# Fitting a minibinder to a SET domain protein

The surface this binder covers on its target, a SET domain-containing protein, is a patchwork of short helices, strands and loops. It mixes aromatic and aliphatic side chains with polar ones and stretches of exposed backbone.

Target sequence: MVLEHSDAIEVRRSPGKGRGVFARRRIEAGEVIERVPVLVVPVEDLNQGSAWTSLGNYCFVWNKSTVALALGYGSLYNHSFRPNARYDDRGQQIKVFTSLREIEPGEEITVNYNGDPDDQSAVGFAVVEAKAEAPTRPRKRIKP

The starting design, a 64-residue minibinder: SKIGFYIKFFNEILNGLKNGEMTDKKAEKYAKEIKKYSKEAKMLFRMMAKTQGVSEKEIAKFLN

The predicted pose of the binder on its target:
């Protein structure tokens, strides 16, 4: 399979959030933004004795004893409680990112780190929300 | 669930336990925060704690 990187997205600096994934063109509601393979590893692989590697900052829970690093841009989307995209697992260790609504060029693409776009469970860091207003100056990245 | 920020927070807790720096007040405060997290995030805490040899008794202080 030729895995073509979508020409619809790019990585840019996201103020207050480090880097993020942004739309380069209009993305339609329900459009598949990206299909990416994941690397599934034992959670112990993130342990460096008295500390845990920063690699865990990019991983997803997979099952009771494993985590997954998403390839492509899959581990780089930022969190929102009002996301414009969702991710779902497919078959053979693939994550599919799908738009929940129309996304404009230049808009940041966000997902809910809890999985379900409507899940309001806390995420353990100060959340910077997009957009209709000016962003505040959050300390989102000081926790990771 | 994406786990990145939990790693730093959970590591702080686990280091406190290993170093003998976890007071009952600190444990209660952390447990209140963890209570707000998803089931999968709590599972991650348990996985990390077990990997580092933390007893079930100590783990329960944060998850129950």
């Amino acid at each position: 399979m030729v895995l073509e990187h979508s020409d619809a997205i790019e990585v840019r600096r996201s103020p207050g959030k480090g880097r993020g994934v942004f739309a380069r063109r209009r993305i339609e509601a329900g459009e598949v933004i990206e299909r990416v393979p994941v690397l599934v590893v034992p959670v112990e692989d993130l342990n460096q004795g008295s500390a845990w590697t920063s690699l865990g900052n990019y991983c997803f829970v997979w099952n009771k004893s494993t985590v997954a690093l998403a390839l492509g841009y899959g581990s780089l989307y930022n969190h929102s409680f009002r996301p414009n995209a969702r991710y779902d697992d497919r078959g053979q260790q693939i994550k599919v990112f799908t738009s929940l609504r129309e996304i404009e060029p230049g808009e940041e693409i966000t997902v809910n780190y809890n999985g379900d776009p409507d899940d309001q469970s806390a995420v353990g860091f100060a959340v910077v929300e997009a957009k209709a207003e000016a962003p505040t100056r959050p300390r989102k990245r000081i926790k990771p | 669930s994406k786990i990145g920020f939990y790693i730093k927070f959970f590591n702080e807790i686990l280091n406190g336990l290993k170093n003998g720096e976890m007071t009952d007040k600190k444990a209660e405060k952390y447990a209140k925060e963890i209570k707000k997290y998803s089931k999968e995030a709590k599972m991650l805490f348990r996985m990390m704690a077990k990997t580092q040899g933390v007893s079930e008794k100590e783990i329960a202080k944060f998850l129950n």

Every structure and every effect on binding described here is computed, not measured. Each trial makes one or more swaps in the binder and is compared with the current lead, the best design up to that point. The first lead is the starting design, which the prediction cannot place on the target with confidence.

## 1. K2L/M43Y

K2L/M43Y is a poorer predicted binder. It removes a positive charge from the N-terminal loop and puts an aromatic ring in helix 3. Neither version has a reliable placement on the target, so contacts cannot explain the drop.

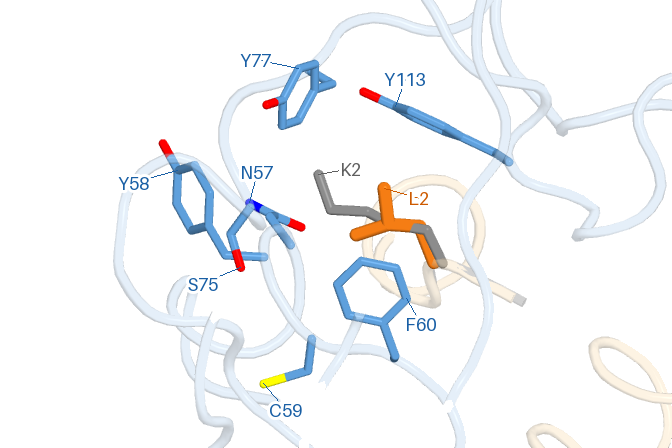
K2L near target Y58, F60, S75 and Y113, with the old side chain in gray, the new one in orange and target residues in blue. In every panel, a dashed line is a polar contact in that particular model; the description keeps to bonds found in a majority of the models.

## 2. K8R

K8R, in helix 1, makes no real difference to the prediction. The positive charge is preserved and the binding mode remains uncertain. The starting design stays the lead.

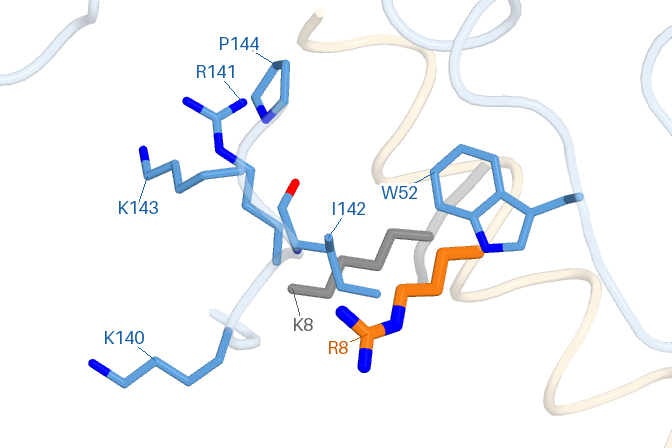
K8R with target W52 and K140 to P144.

## 3. S1N

S1N, at the N-terminus, leaves predicted binding about level. The asparagine does find a position, making a backbone-to-backbone hydrogen bond with target V61 and resting against target N114. That brings no overall advantage, and the swap is dropped.

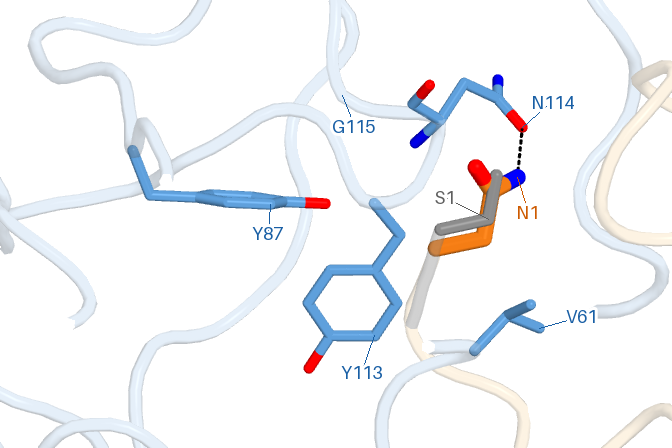
S1N beside target V61, Y87, Y113 and N114.

## 4. S38Q/M43F/L44I

S38Q/M43F/L44I comes out behind in the prediction. It lengthens a polar residue in the loop before helix 3 and reshapes two hydrophobic ones within that helix. With no dependable pose before or after, the cause is unclear.

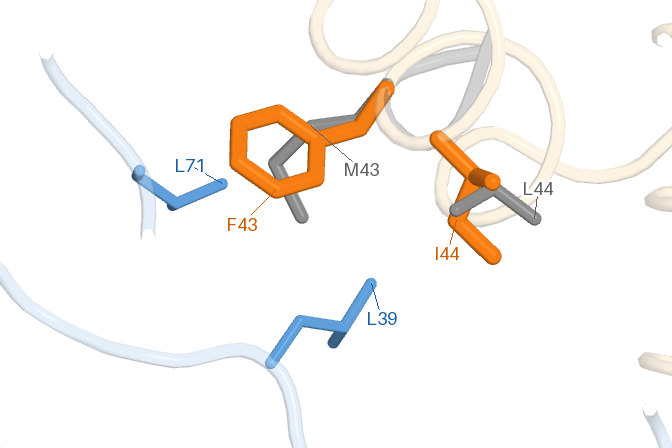
M43F/L44I near target L39 and L71, with the old binder laid onto the new pose.

## 5. I7V/M48Q

I7V/M48Q is predicted to be harmless, though no improvement. In this variant, V7 in helix 1 lies against target W52 and G56, while Q48 in helix 3 also meets the tryptophan. The lead offers no reliable contacts for comparison, and it stays in place.

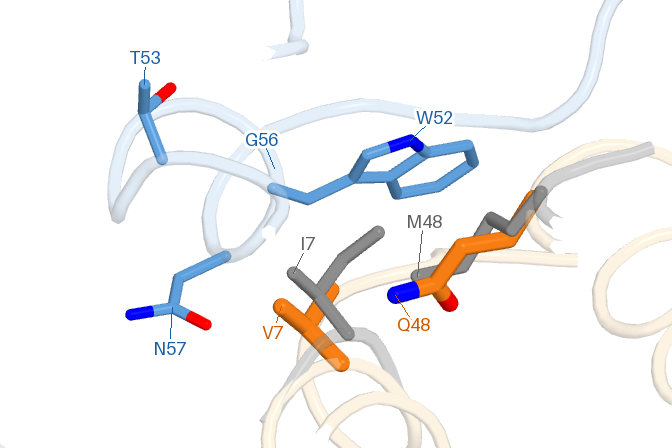
I7V/M48Q around target W52, T53, G56 and N57.

## 6. F5P/M43L/T51V

F5P/M43L/T51V brings a large predicted gain and becomes the current lead. All three positions now have defined partners. P5, in helix 1, nestles against target Y113 and V123. In helix 3, L43 meets target K64, and V51 meets target E44 and N47.

Proline is often comfortable in a helix's first turn, and its compact ring may suit this spot. Valine replaces threonine's hydroxyl with a methyl, which could favor burial. Since the swaps arrive together, none can claim the credit alone.

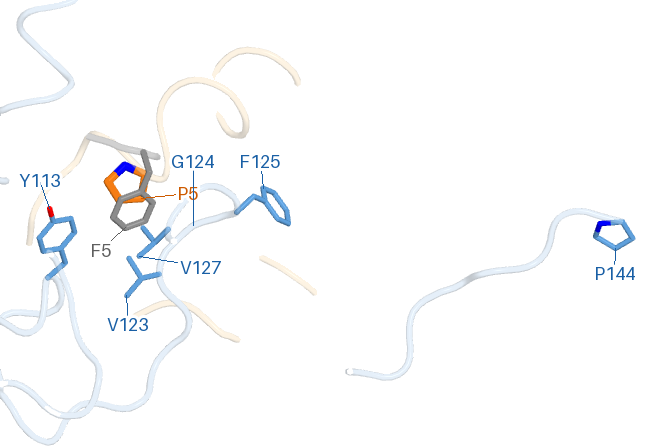
F5P among target Y113, V123, G124 and F125.

## 7. I3V

With I3V, in the N-terminal loop, the modelled interface improves, and the swap is carried forward. Valine keeps isoleucine's contacts with target G56, C59, F60 and V61, including the backbone hydrogen bond to C59, and adds target V67.

Nearby, binder G4 gains a backbone bond to target G56, and binder L44 replaces E40 against target V61. The smaller side chain may let the loop settle more snugly.

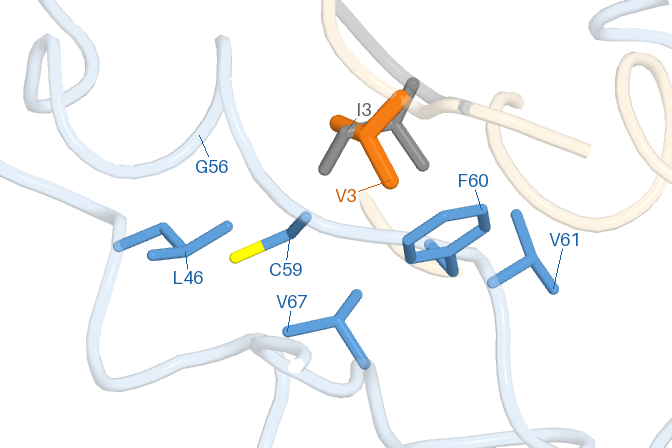
I3V among target G56, C59, F60, V61 and V67.

## 8. I7V/Q52D

I7V/Q52D causes a large predicted loss. In helix 1, V7 still touches target G56 but loses target W52. In helix 3, D52 keeps glutamine's hydrogen bond to target N47 and adds one to target W52, but gives up the bond to the target's G49 backbone. Binder N11 also loses its hydrogen bond to the tryptophan.

Shortening both side chains may loosen the fit around that ring. I7V was part of a neutral pair in trial 5, but on a different lead, so blame cannot be assigned.

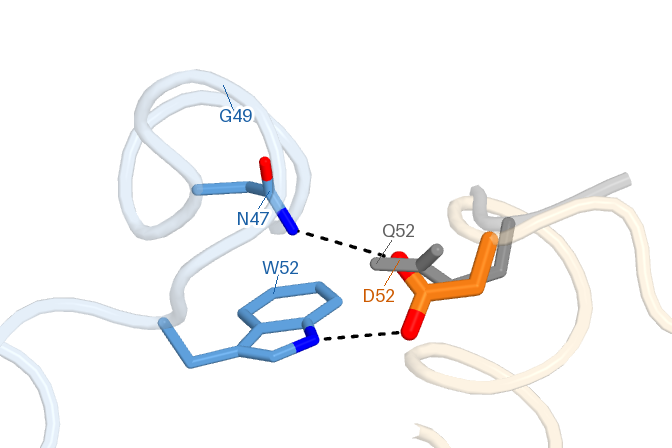
Q52D beside target N47, G49 and W52.

## 9. S1V

S1V is predicted to be helpful and joins the lead. The N-terminal residue keeps its backbone bond with target V61, while its new side chain leans on target V61 and N114. A small branched hydrophobe plausibly covers this spot better than serine.

Other contacts shift too. Binder M47 moves from target V61 to T66, binder E40 returns to target V61, and hydrogen bonds from binder G4 to target G56 and binder Q52 to target N47 disappear.

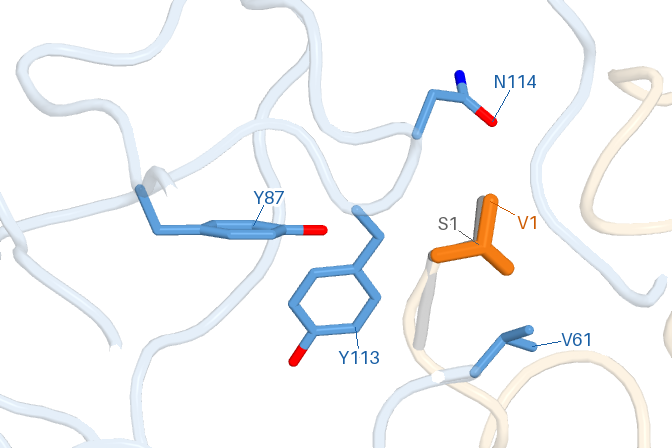
S1V beside target V61, Y87, Y113 and N114.

## 10. S38N/L44F

S38N/L44F comes out ahead in the prediction and is the new lead. In the loop before helix 3, serine only grazed the target. Asparagine reaches far enough to hydrogen-bond with target D119 and with both the side chain and backbone of target N114.

In helix 3, F44 covers target V61 as leucine did, but with a broader face. Binder K36 also gains contact with target A122. Either swap, or both, could be responsible.

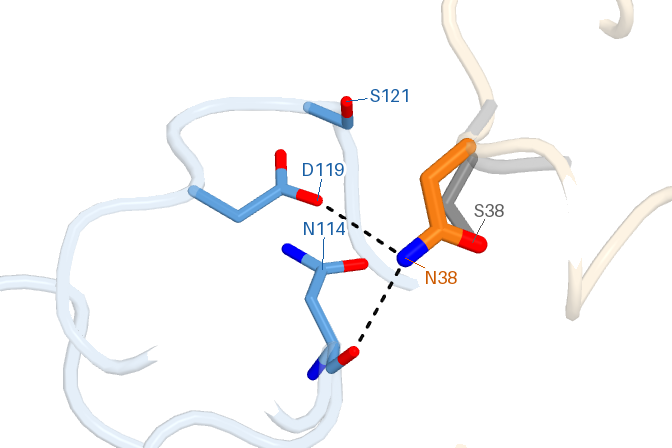
S38N facing target N114, D119 and S121.

## 11. F44H

F44H, in helix 3, makes the modelled interface deteriorate sharply. Phenylalanine sat firmly against target V61, whereas histidine only brushes target V43, V61 and V67. Binder P5 also loses target V123. A smaller, polar ring appears to be a poor match for this cluster of valines, and F44 stays.

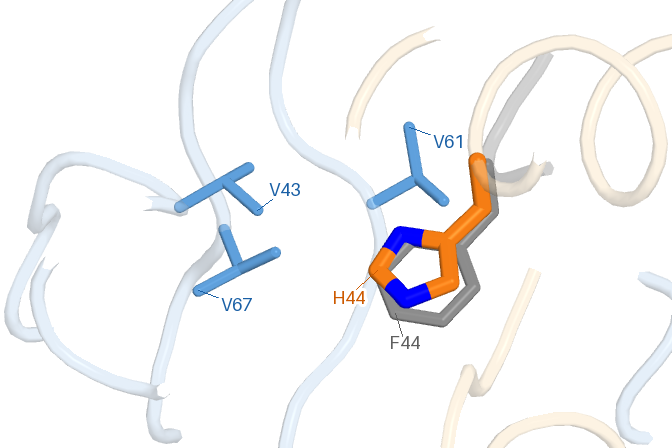
F44H facing target V43, V61 and V67.

## 12. K2I

K2I, in the N-terminal loop, is a predicted loss. Lysine lies along target Y58, F60, S75 and Y113 and hydrogen-bonds to the S75 backbone. Isoleucine retains F60 and Y113, including the backbone bond to the latter, but loses Y58 and S75.

Lysine seems to do two jobs here: its long carbon chain fits among aromatic rings, and its amine serves a backbone carbonyl. Isoleucine has neither the reach nor the amine.

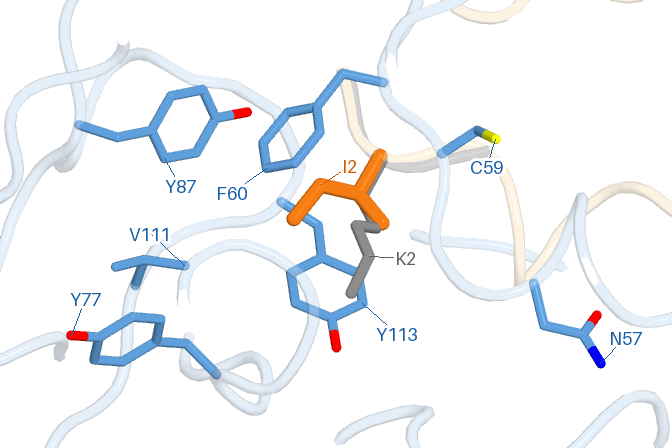
K2I among target N57, C59, F60, Y77 and Y113.

## 13. E33K/K36N

E33K/K36N, both in helix 2, leaves the prediction essentially unchanged, and the lead stands. E33 only skimmed target G124 and F125, and K33 has no lasting partner. N36 no longer nestles against target A122 but keeps the backbone bond to it, which may be why the change is tolerated.

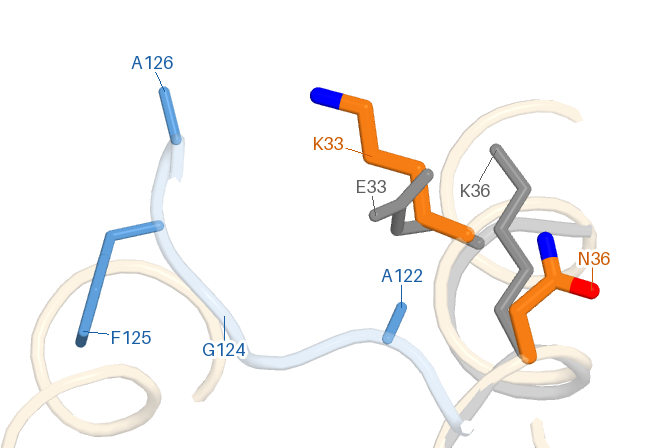
E33K/K36N near target A122, G124, F125 and A126.

## 14. V1F/E33T

V1F/E33T is predicted to be harmful. At the N-terminus, F1 keeps valine's backbone bond to target V61 and contact with target N114, adding side-chain contact with V61 and a backbone hydrogen bond to target Y87. T33, in helix 2, makes no steady contact.

However, binder K2 trades its packing against target Y58 for a hydrogen bond, binder V3 loses target F60, and binder Y6 loses its bond to the target's A122 backbone. The bulky ring may displace its neighbors, though its effect is not isolated.

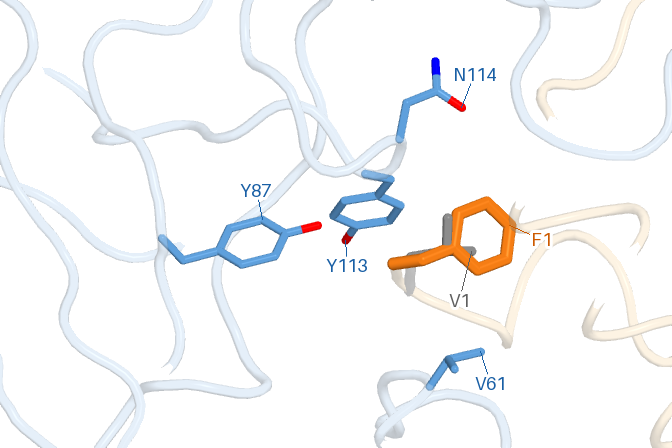
V1F beside target V61, Y87, Y113 and N114.

## 15. E33D/F44L

E33D/F44L falls behind the current lead in the prediction. D33 loses glutamate's faint touch from helix 2, while L44 in helix 3 still meets target V61. Binder Y6 and K36 give up their side-chain interactions with target A122. The result fits a preference for phenylalanine at 44, but the aspartate may contribute.

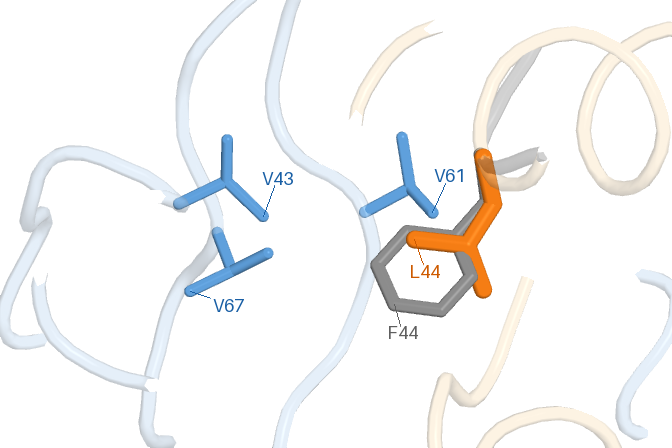
F44L facing target V43, V61 and V67.

## 16. F9L/E33D/V51Q

F9L/E33D/V51Q is a much poorer predicted binder. In helix 1, leucine loses the contact that F9 made with target F125, and D33 in helix 2 again has no partner. In helix 3, Q51 gains a hydrogen bond to target N47 but loses valine's contact with target W52.

Binder Q52 also lets go of the target's G49 backbone. Weaker packing against the target's aromatic rings is a plausible cause, though the swaps cannot be separated.

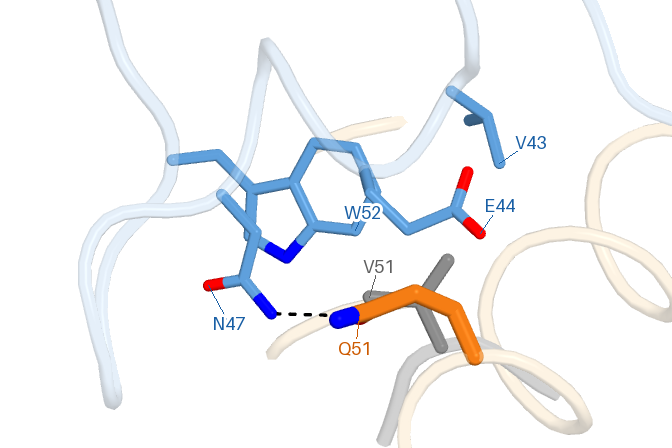
V51Q among target V43, E44, N47 and W52.

## 17. E40D/V51E

With E40D/V51E, both in helix 3, the modelled interface deteriorates. The shorter D40 hardly reaches target V61, which glutamate lay against. E51 hydrogen-bonds to target N47, but loses target V43 and brings a negative charge close to target E44. Binder Q52's bond to target G49 goes as well. Charge repulsion and lost packing may both play a part.

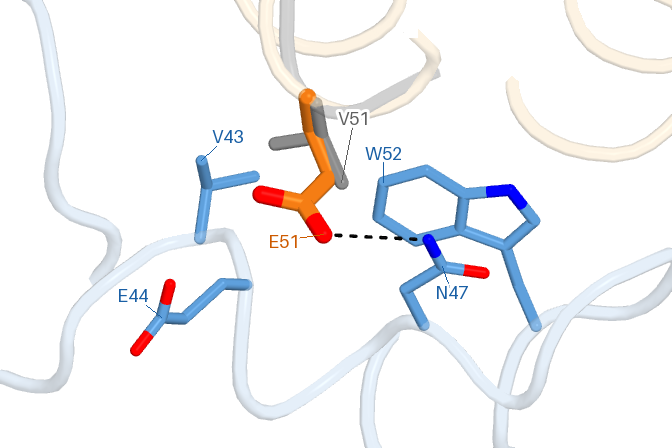
V51E among target V43, E44, N47 and W52.

## 18. K2A/I7E/F9E

K2A/I7E/F9E produces a steep predicted loss. In the N-terminal loop, alanine loses target Y58 and S75, just as isoleucine did. In helix 1, E7 still touches target W52 and G56 but puts a charge where a hydrophobe sat, and E9 loses target F125.

Binder P5, Y6 and K36 also shed contacts with target A122 or V123. Several anchors appear to weaken at once.

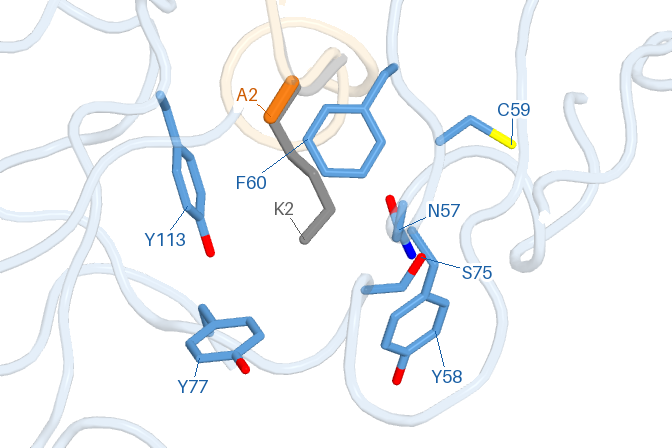
K2A among target Y58, F60, S75, Y77 and Y113.

## 19. V51R

V51R, in helix 3, comes out behind in the prediction. Arginine forms a salt bridge with target E44 and still touches target V43, but loses valine's contacts with target N47 and W52. Binder N15 also loses its hydrogen bond to the target's S50 backbone.

Glutamine, glutamate and now arginine, the only one tested alone, each add a polar interaction while surrendering some packing. This suggests that a compact fit matters more here than complementary charge.

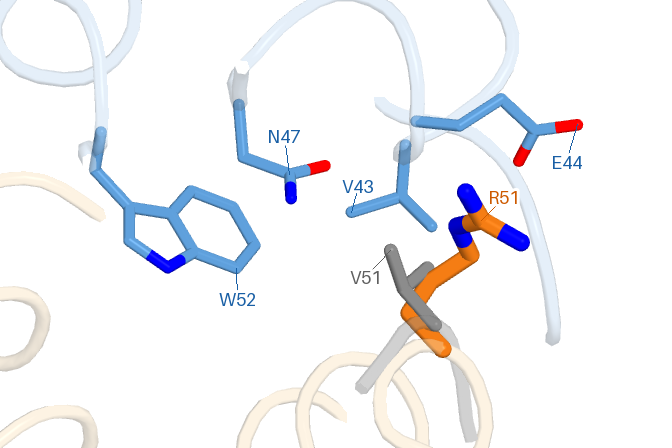
V51R among target V43, E44, N47 and W52.

## The resulting design

The best design overall is the lead from trial 10, carrying S1V/I3V/F5P/S38N/M43L/L44F/T51V. It is a far better predicted binder than the start, with a confidently modelled interface.

Final sequence: VKVGPYIKFFNEILNGLKNGEMTDKKAEKYAKEIKKYNKEAKLFFRMMAKVQGVSEKEIAKFLN

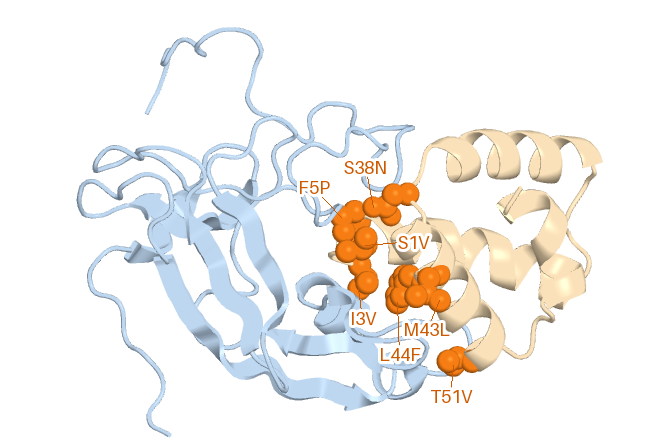
The final complex, with the target in pale blue, the binder in pale orange and side chains that differ from the start as orange spheres.

## What this target wants

The predictions favor an N-terminal segment that makes backbone hydrogen bonds with target C59, V61 and Y113. Valine suits binder positions 1 and 3, while position 2 favors lysine, which reaches past the aromatic rings to the target's S75 backbone.

Along helix 1, the favored design sets P5, Y6 and F9 against the target's A122 to F125 loop, with P5 also meeting target Y113. Binder I7, N11, M48, V51 and Q52 surround target W52 with hydrophobic contacts and neutral polar groups. Binder N38 supplies hydrogen bonds to target N114 and D119. Several of these residues were changed only in groups or never varied, so their individual worth is less certain.

In helix 3, the predictions favor a large nonpolar ring at position 44 against target V61 and a compact hydrophobe at 51, with L43 and M47 resting near target K64. They argue against histidine at 44, long polar or charged residues at 51, and shorter replacements for K2. More tentatively, they discourage a bulky residue at position 1 and new acidic groups at 7, 9 or 52. At this site, an added hydrogen bond or salt bridge tends not to repay the packing it displaces.